Biochemist: The starting design is a 79-residue minibinder against the phenylalanine--tRNA ligase beta subunit from Enterobacterales. How does it sit on the target?

Target sequence: MKFSELWLREWVNPAIDSEALSDQITMAGLEVDGVEPVAGSFNGVVVGEVVECGQHPNADKLRVTKVNVGGERLLDIVCGAPNCRQGLKVAVATIGAVLPGDFKIKAAKLRGEPSEGMLCSFSELGISDDHSGIIELPADAPIGTDIREYLKLDDNTIEISVTPNRADCLGIIGVGARCRCAEQSAAERAGNYAGCRDH

Starting binder: MRLYRRIADPDPDGEEPSMYDLYLIDDDGNVVGFMQASSSSGYSYFGDVNGDTDEDNPYYQIMMDFIDEAGSYSNLPDL

In silico complex, binder last:
């Protein structure tokens, strides 16, 4: 069974780190098979909006865009993703951003057009294996917001083993109940809804 | 002269990589050109051994010719 650490902490939120939380789950008699980050390590990626999107003058597969990230001016960004279009809310790695694998974003020229960043896919941020195009965010995504904050990516996926005779106690409510006696958290409000990282 | 790729994705053993480091290597084994690239976003950044990033650089055109021949970054030989 897999669940979000942040979602579990809505039920019970001990003042301990993720490693100590995993140890408490284990000491409560549940077998933790793994704890993995929800996303890769990165910084400098914000919500933006593609304000203008036009054909690149020298390359059929490229688009020249102007992107609003909440700064004083629009960014010029060249994008080759098939889903790039005007009005799209996107994840923008600006100049100086560091993507997973120490992949540093620099000012570039692509076929003669300047590019001041990168419009990111889920796979490039280490969130999932989806590389079919750039991330499409909801229309109400707040421009300029840090992507890790907006998508709640400072989170872990916790995996536990479920045995047939323990299935009735091993729902997320059951895990929360087992953690409750070790803490001073306001877990009673948490619902059965798994409100996070289902990609 | 040959163009090689190295997978730069967070999980390099993943099913479908999209981030690459590309190395142009001459017949003596020297790296003469480098490119960072993404197949999903279309981002790229070129540089030669001297830090020249201009697309008029003949190494840039040689690398683009290899990429066009391969049809995708994933078809390039591993470094």

Structural biologist: The structures here are modeled, so every effect on binding is a prediction, not a measurement. The binder's strands set Met19, Gln36 and Tyr43 against a hydrophobic target patch of Leu99, Phe103, Ile105 and Met118. Binder Ser38, Ser40 and Ser41 hydrogen-bond to target Glu124, while the binder's loop residues Glu16 and Glu55 reach target His131 and Arg111, respectively.

Biochemist: With that as the parent, what do E16K, S18L and S41F do together?

Structural biologist: They are predicted to weaken binding, and the variant has no reliable placement. In the parent, binder Ser41 hydrogen-bonds to target Glu124 and the Gly80 backbone. Phenylalanine lacks the hydroxyl and may crowd that site, though losing Glu16's bond to target His131 could also matter.

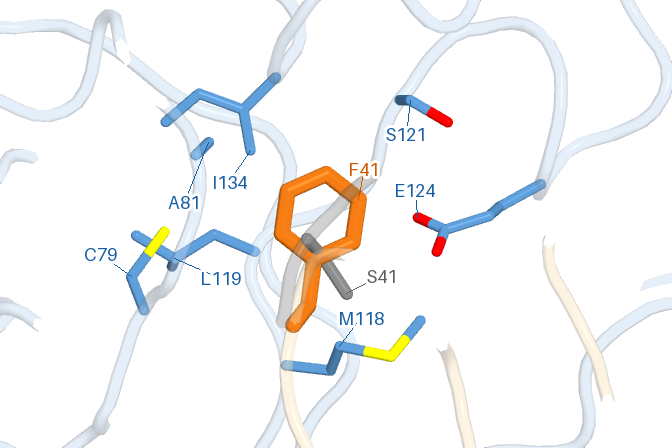
S41F near target Met118, Ser121 and Glu124, with the old side chain gray, the new one orange and target residues blue. These views use one predicted model apiece and draw its polar contacts as dashes; the discussion ignores those that don't recur across predictions.

Biochemist: What about S18Q, Y43W and E55Q?

Structural biologist: Predicted binding is reduced, with the new contacts uncertain. The parent's Tyr43 lies against target Phe103, Ile105 and Met118 and hydrogen-bonds to the Lys106 backbone. Tryptophan may not reproduce that fit, but its effect is mixed with those of the loop replacements.

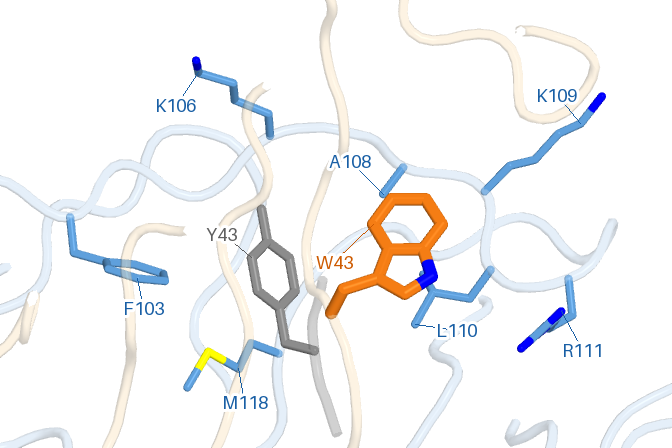
Y43W laid onto the parent's pose, near target Phe103, Lys106 and Met118.

Biochemist: And Y43I alone?

Structural biologist: It is predicted to diminish binding. No dependable pose emerges, but hydrophobicity alone seems insufficient at this strand position: isoleucine has neither tyrosine's reach nor its hydroxyl.

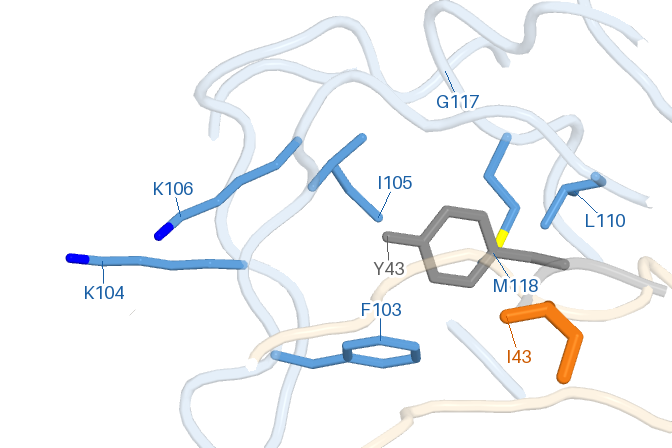
Y43I beside target Phe103, Ile105, Lys106 and Met118.

Biochemist: What happens with M64E, in the binder's helix?

Structural biologist: Predicted binding is essentially unchanged, so the parent stays. Methionine only grazes target Arg111, whereas glutamate forms a salt bridge with it. The cost of pulling water off the charges may cancel the attraction.

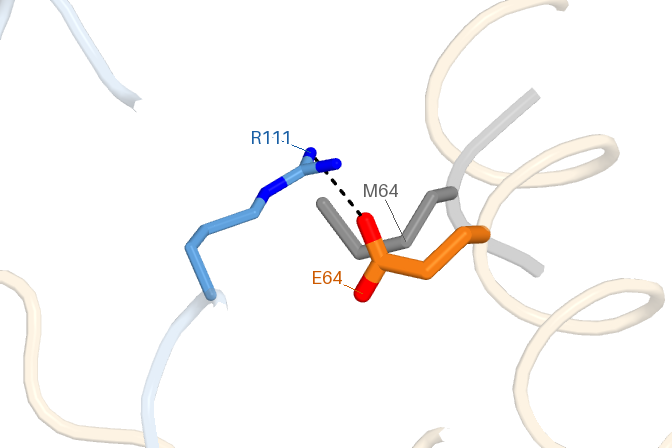
M64E beside target Arg111.

Biochemist: How do the loop replacements E16R and E55R fare?

Structural biologist: The pair is predicted to weaken binding, and the model cannot place the variant confidently. In the parent, Glu16 hydrogen-bonds to target His131, and Glu55 to the backbone of target Arg111 and Gly112. Arginine's side chain cannot accept hydrogen bonds as glutamate's does, so either replacement could be responsible.

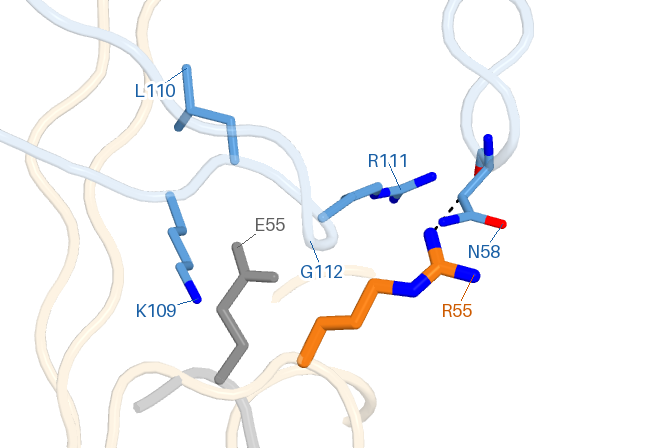
E55R near target Lys109, Arg111 and Gly112.

Biochemist: And M19Y with Q36R, on the strands?

Structural biologist: Predicted binding is reduced, with no clear pose. Both original side chains rest on target Phe103, and binder Met19 also meets target Leu99 and Glu124. A rigid ring or a new positive charge may suit that largely nonpolar surface poorly.

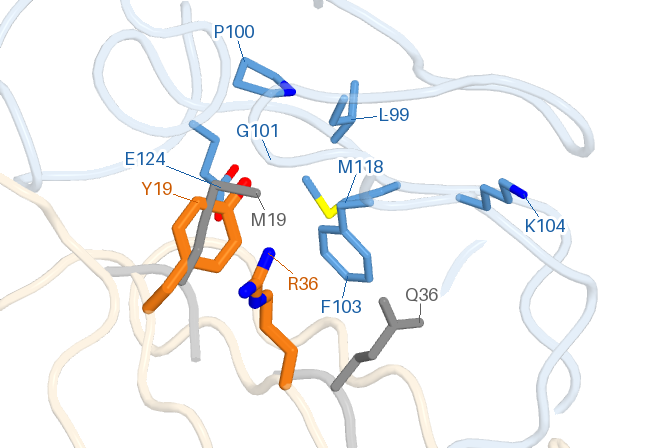
M19Y and Q36R near target Leu99, Phe103 and Glu124.

Biochemist: What does P10G do?

Structural biologist: It leaves predicted binding about the same. The binder's loop proline sits against target Pro100 and Gly126, while glycine only brushes Pro100 and Gly101. That packing appears to contribute little here, and the parent is retained.

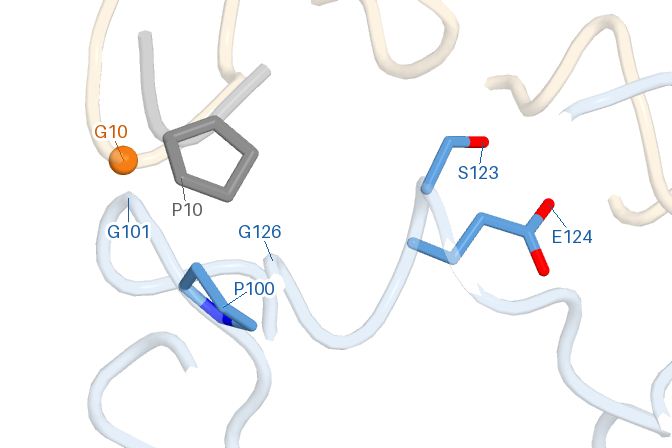
P10G near target Pro100, Gly101 and Gly126.

Biochemist: And E16D?

Structural biologist: Again, predicted binding is unchanged. The shorter acid still touches target His131 but loses the hydrogen bond, suggesting that bond is dispensable. The parent keeps Glu16.

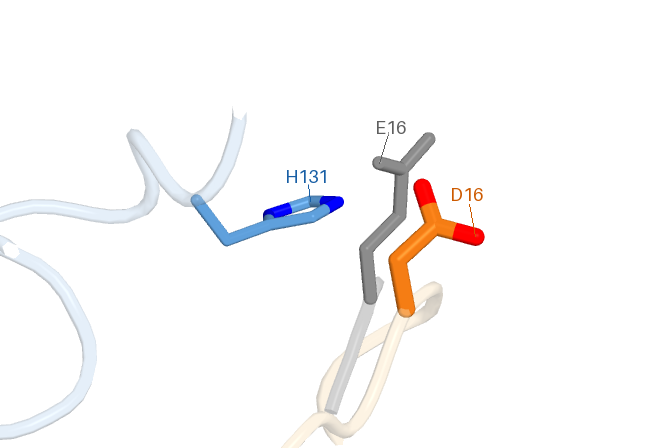
E16D beside target His131.

Biochemist: What comes of G14E with S40E?

Structural biologist: They are predicted to boost binding greatly, and this variant becomes the parent. Binder Ser40 hydrogen-bonds to target Ser121 and Glu124; Glu40 instead bonds to His131 and lies against it and Glu124. Binder Glu14 comes near target Asp129, a like charge, where glycine has no steady contact. That makes Glu40 the likelier contributor, though neither is tested alone.

Other loop contacts shift too. Binder Ser41 gains a backbone hydrogen bond to target Glu124, and binder Asp9 settles against target Pro100 and Gly101, while the binder's Pro10 loses its packing and Glu16 its hydrogen bond.

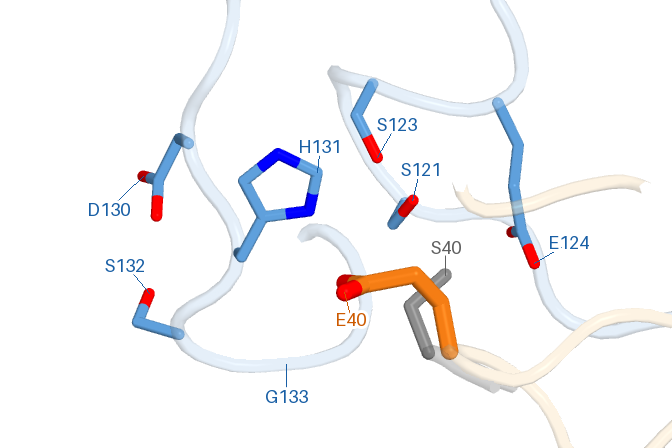
S40E among target Ser121, Glu124 and His131.

Biochemist: On that parent, what about Q36R and E40H?

Structural biologist: Predicted binding is sharply reduced, and the pose is unresolved. Histidine may fail to match glutamate's bond to target His131. However, Q36R also appears in an earlier variant with weaker predicted binding, so the loss cannot be assigned to binder position 40 alone.

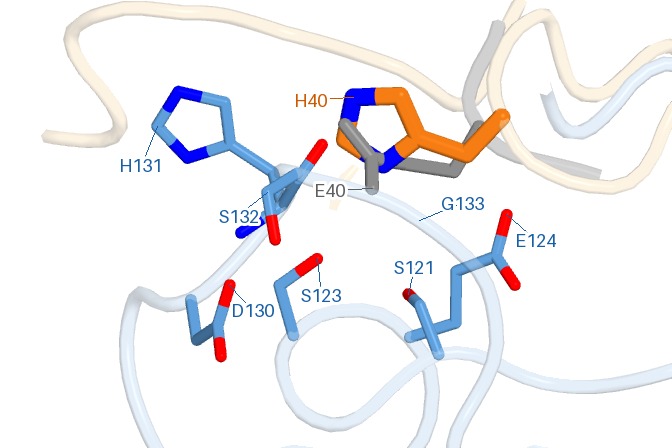
E40H among target Ser121, Glu124 and His131.

Biochemist: And G47E?

Structural biologist: This replacement is predicted to strengthen binding and is carried forward. Glycine makes no lasting contact, and glutamate only just reaches target Lys106, so the contacts explain little. Charge attraction or a steadier binder strand could account for it.

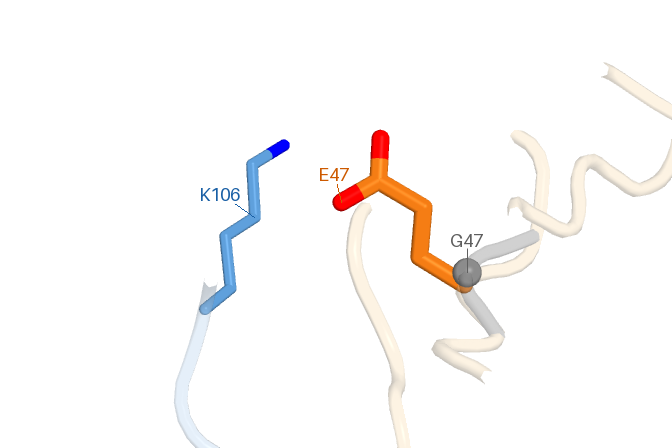
G47E near target Lys106.

Biochemist: How does the variant with D9V, E14Y and S38N compare?

Structural biologist: It is predicted to weaken binding severely, with no trustworthy placement. The parent's Asp9 rests on target Pro100 and Gly101, and its Ser38 hydrogen-bonds to target Glu124. Disturbing either, or adding a bulky tyrosine, may outweigh any relief of repulsion near target Asp129.

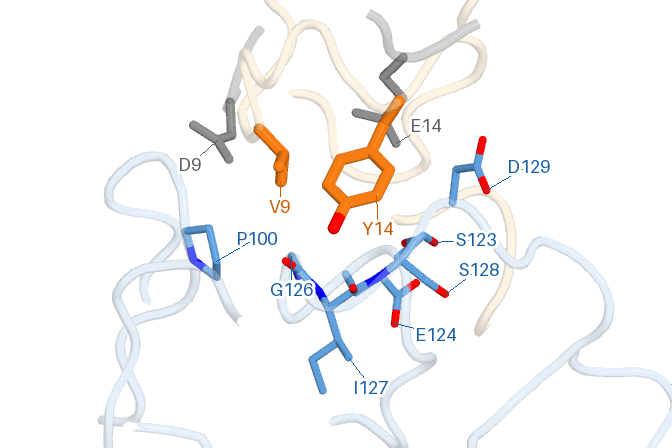
E14Y and D9V near target Pro100, Gly126 and Asp129.

Biochemist: What about A37L?

Structural biologist: Predicted binding holds level, and alanine stays. Either strand residue merely skims target Phe103, so the extra bulk seems to add no useful packing. Binder Asp9 also loses touch with target Gly101.

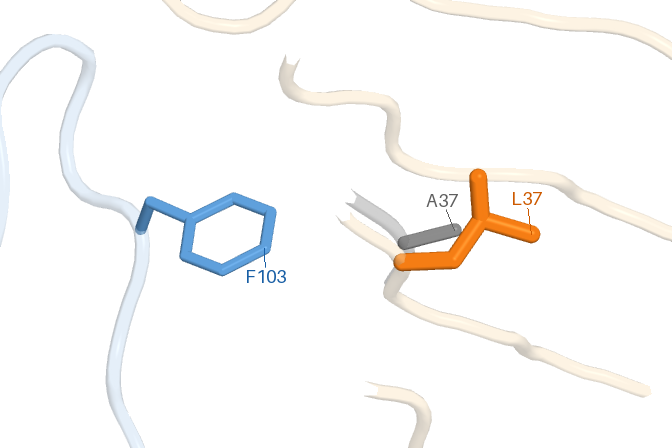
A37L beside target Phe103.

Biochemist: And Y43D?

Structural biologist: It is predicted to diminish binding greatly. Aspartate keeps contact with target Met118 but loses Phe103, Ile105 and the bond to the Lys106 backbone. As with isoleucine, the side chain seems too short to span the patch, and here it also puts a charge against nonpolar surface.

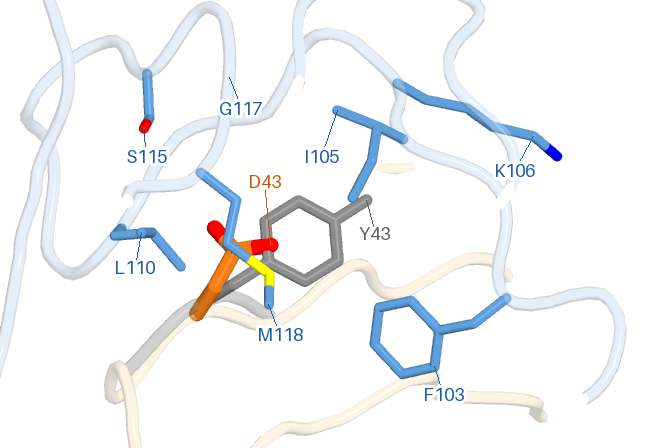
Y43D near target Phe103, Ile105, Lys106 and Met118.

Biochemist: What do E14L, Q36W and S41M do?

Structural biologist: Predicted binding is much reduced, and the variant's position is uncertain. Methionine removes the hydroxyl that binder Ser41 offers target Glu124, as phenylalanine does. Tryptophan might also crowd target Phe103, and the replacements cannot be separated.

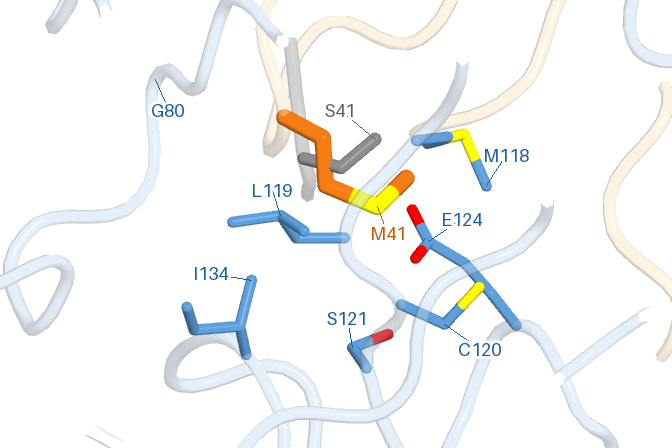
S41M near target Gly80, Met118 and Glu124.

Biochemist: And M19R by itself?

Structural biologist: It is predicted to weaken binding. Arginine keeps methionine's partners and adds packing with target Pro100 and hydrogen bonds to the Pro100 and Glu124 backbones, while binder Asp9 loses target Gly101. Placing a charge beside target Leu99 and Phe103 probably costs more than the added contacts return.

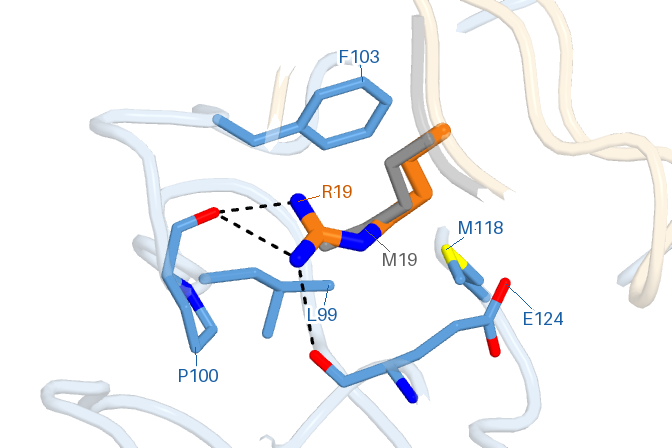
M19R among target Leu99, Pro100, Phe103 and Glu124.

Biochemist: What about A8L, E14S and S44E?

Structural biologist: Predicted binding is improved, and all are kept. Binder Ser14 hydrogen-bonds to target His131 and removes a like charge from beside Asp129. Binder Glu44 lies against target Leu110, which serine hardly reaches, while binder Leu8 remains at the fringe. Elsewhere, binder Pro10 regains its packing as Asp9 loses its own, and binder Gln36 bonds to the target's Lys104 backbone. No single replacement can be credited.

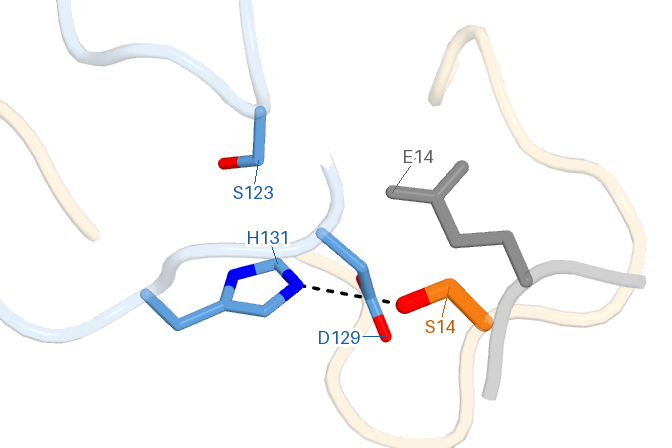
E14S near target Ser123, Asp129 and His131.

Biochemist: Which design is best overall?

Structural biologist: That variant, whose predicted binding is greatly improved over the start, with a confidently modeled interface. Relative to the starting binder, it carries A8L, G14S, S40E, S44E and G47E.

Final binder: MRLYRRILDPDPDSEEPSMYDLYLIDDDGNVVGFMQASSESGYEYFEDVNGDTDEDNPYYQIMMDFIDEAGSYSNLPDL

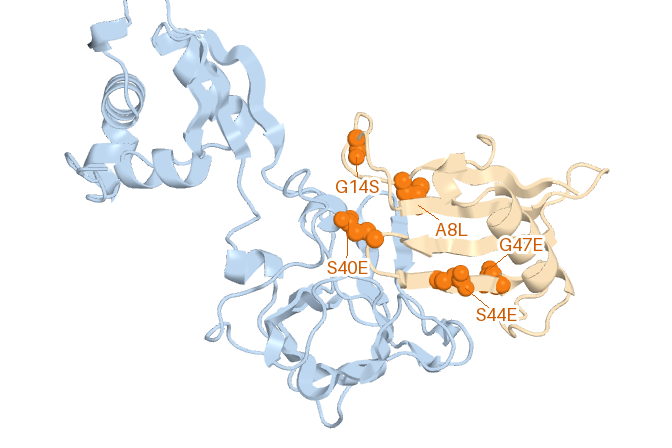
The final complex, with the target pale blue, the binder pale orange and side chains that differ from the start as orange spheres.

Biochemist: So what does this target want from a binder?

Structural biologist: The predictions favor covering the patch around target Phe103 with uncharged binder side chains: Tyr43 for its ring and hydroxyl, flexible Met19, and Gln36. They favor small hydroxyl residues at binder positions 38 and 41 for target Glu124, although those are only varied in combinations.

In the best model, binder Glu40 hydrogen-bonds to target Ser121, Ser123 and His131 despite the nearby charge of Glu124, and binder Ser14 also engages His131. Acidic binder residues at 44, 47 and 55 appear to suit the target's basic stretch from Lys106 to Arg111, with only Glu47 isolated as a gain.

The predictions argue against shortening binder Tyr43 or putting arginine at 19 and, less certainly, against bulk at 41 and positive charge at 16, 36 or 55.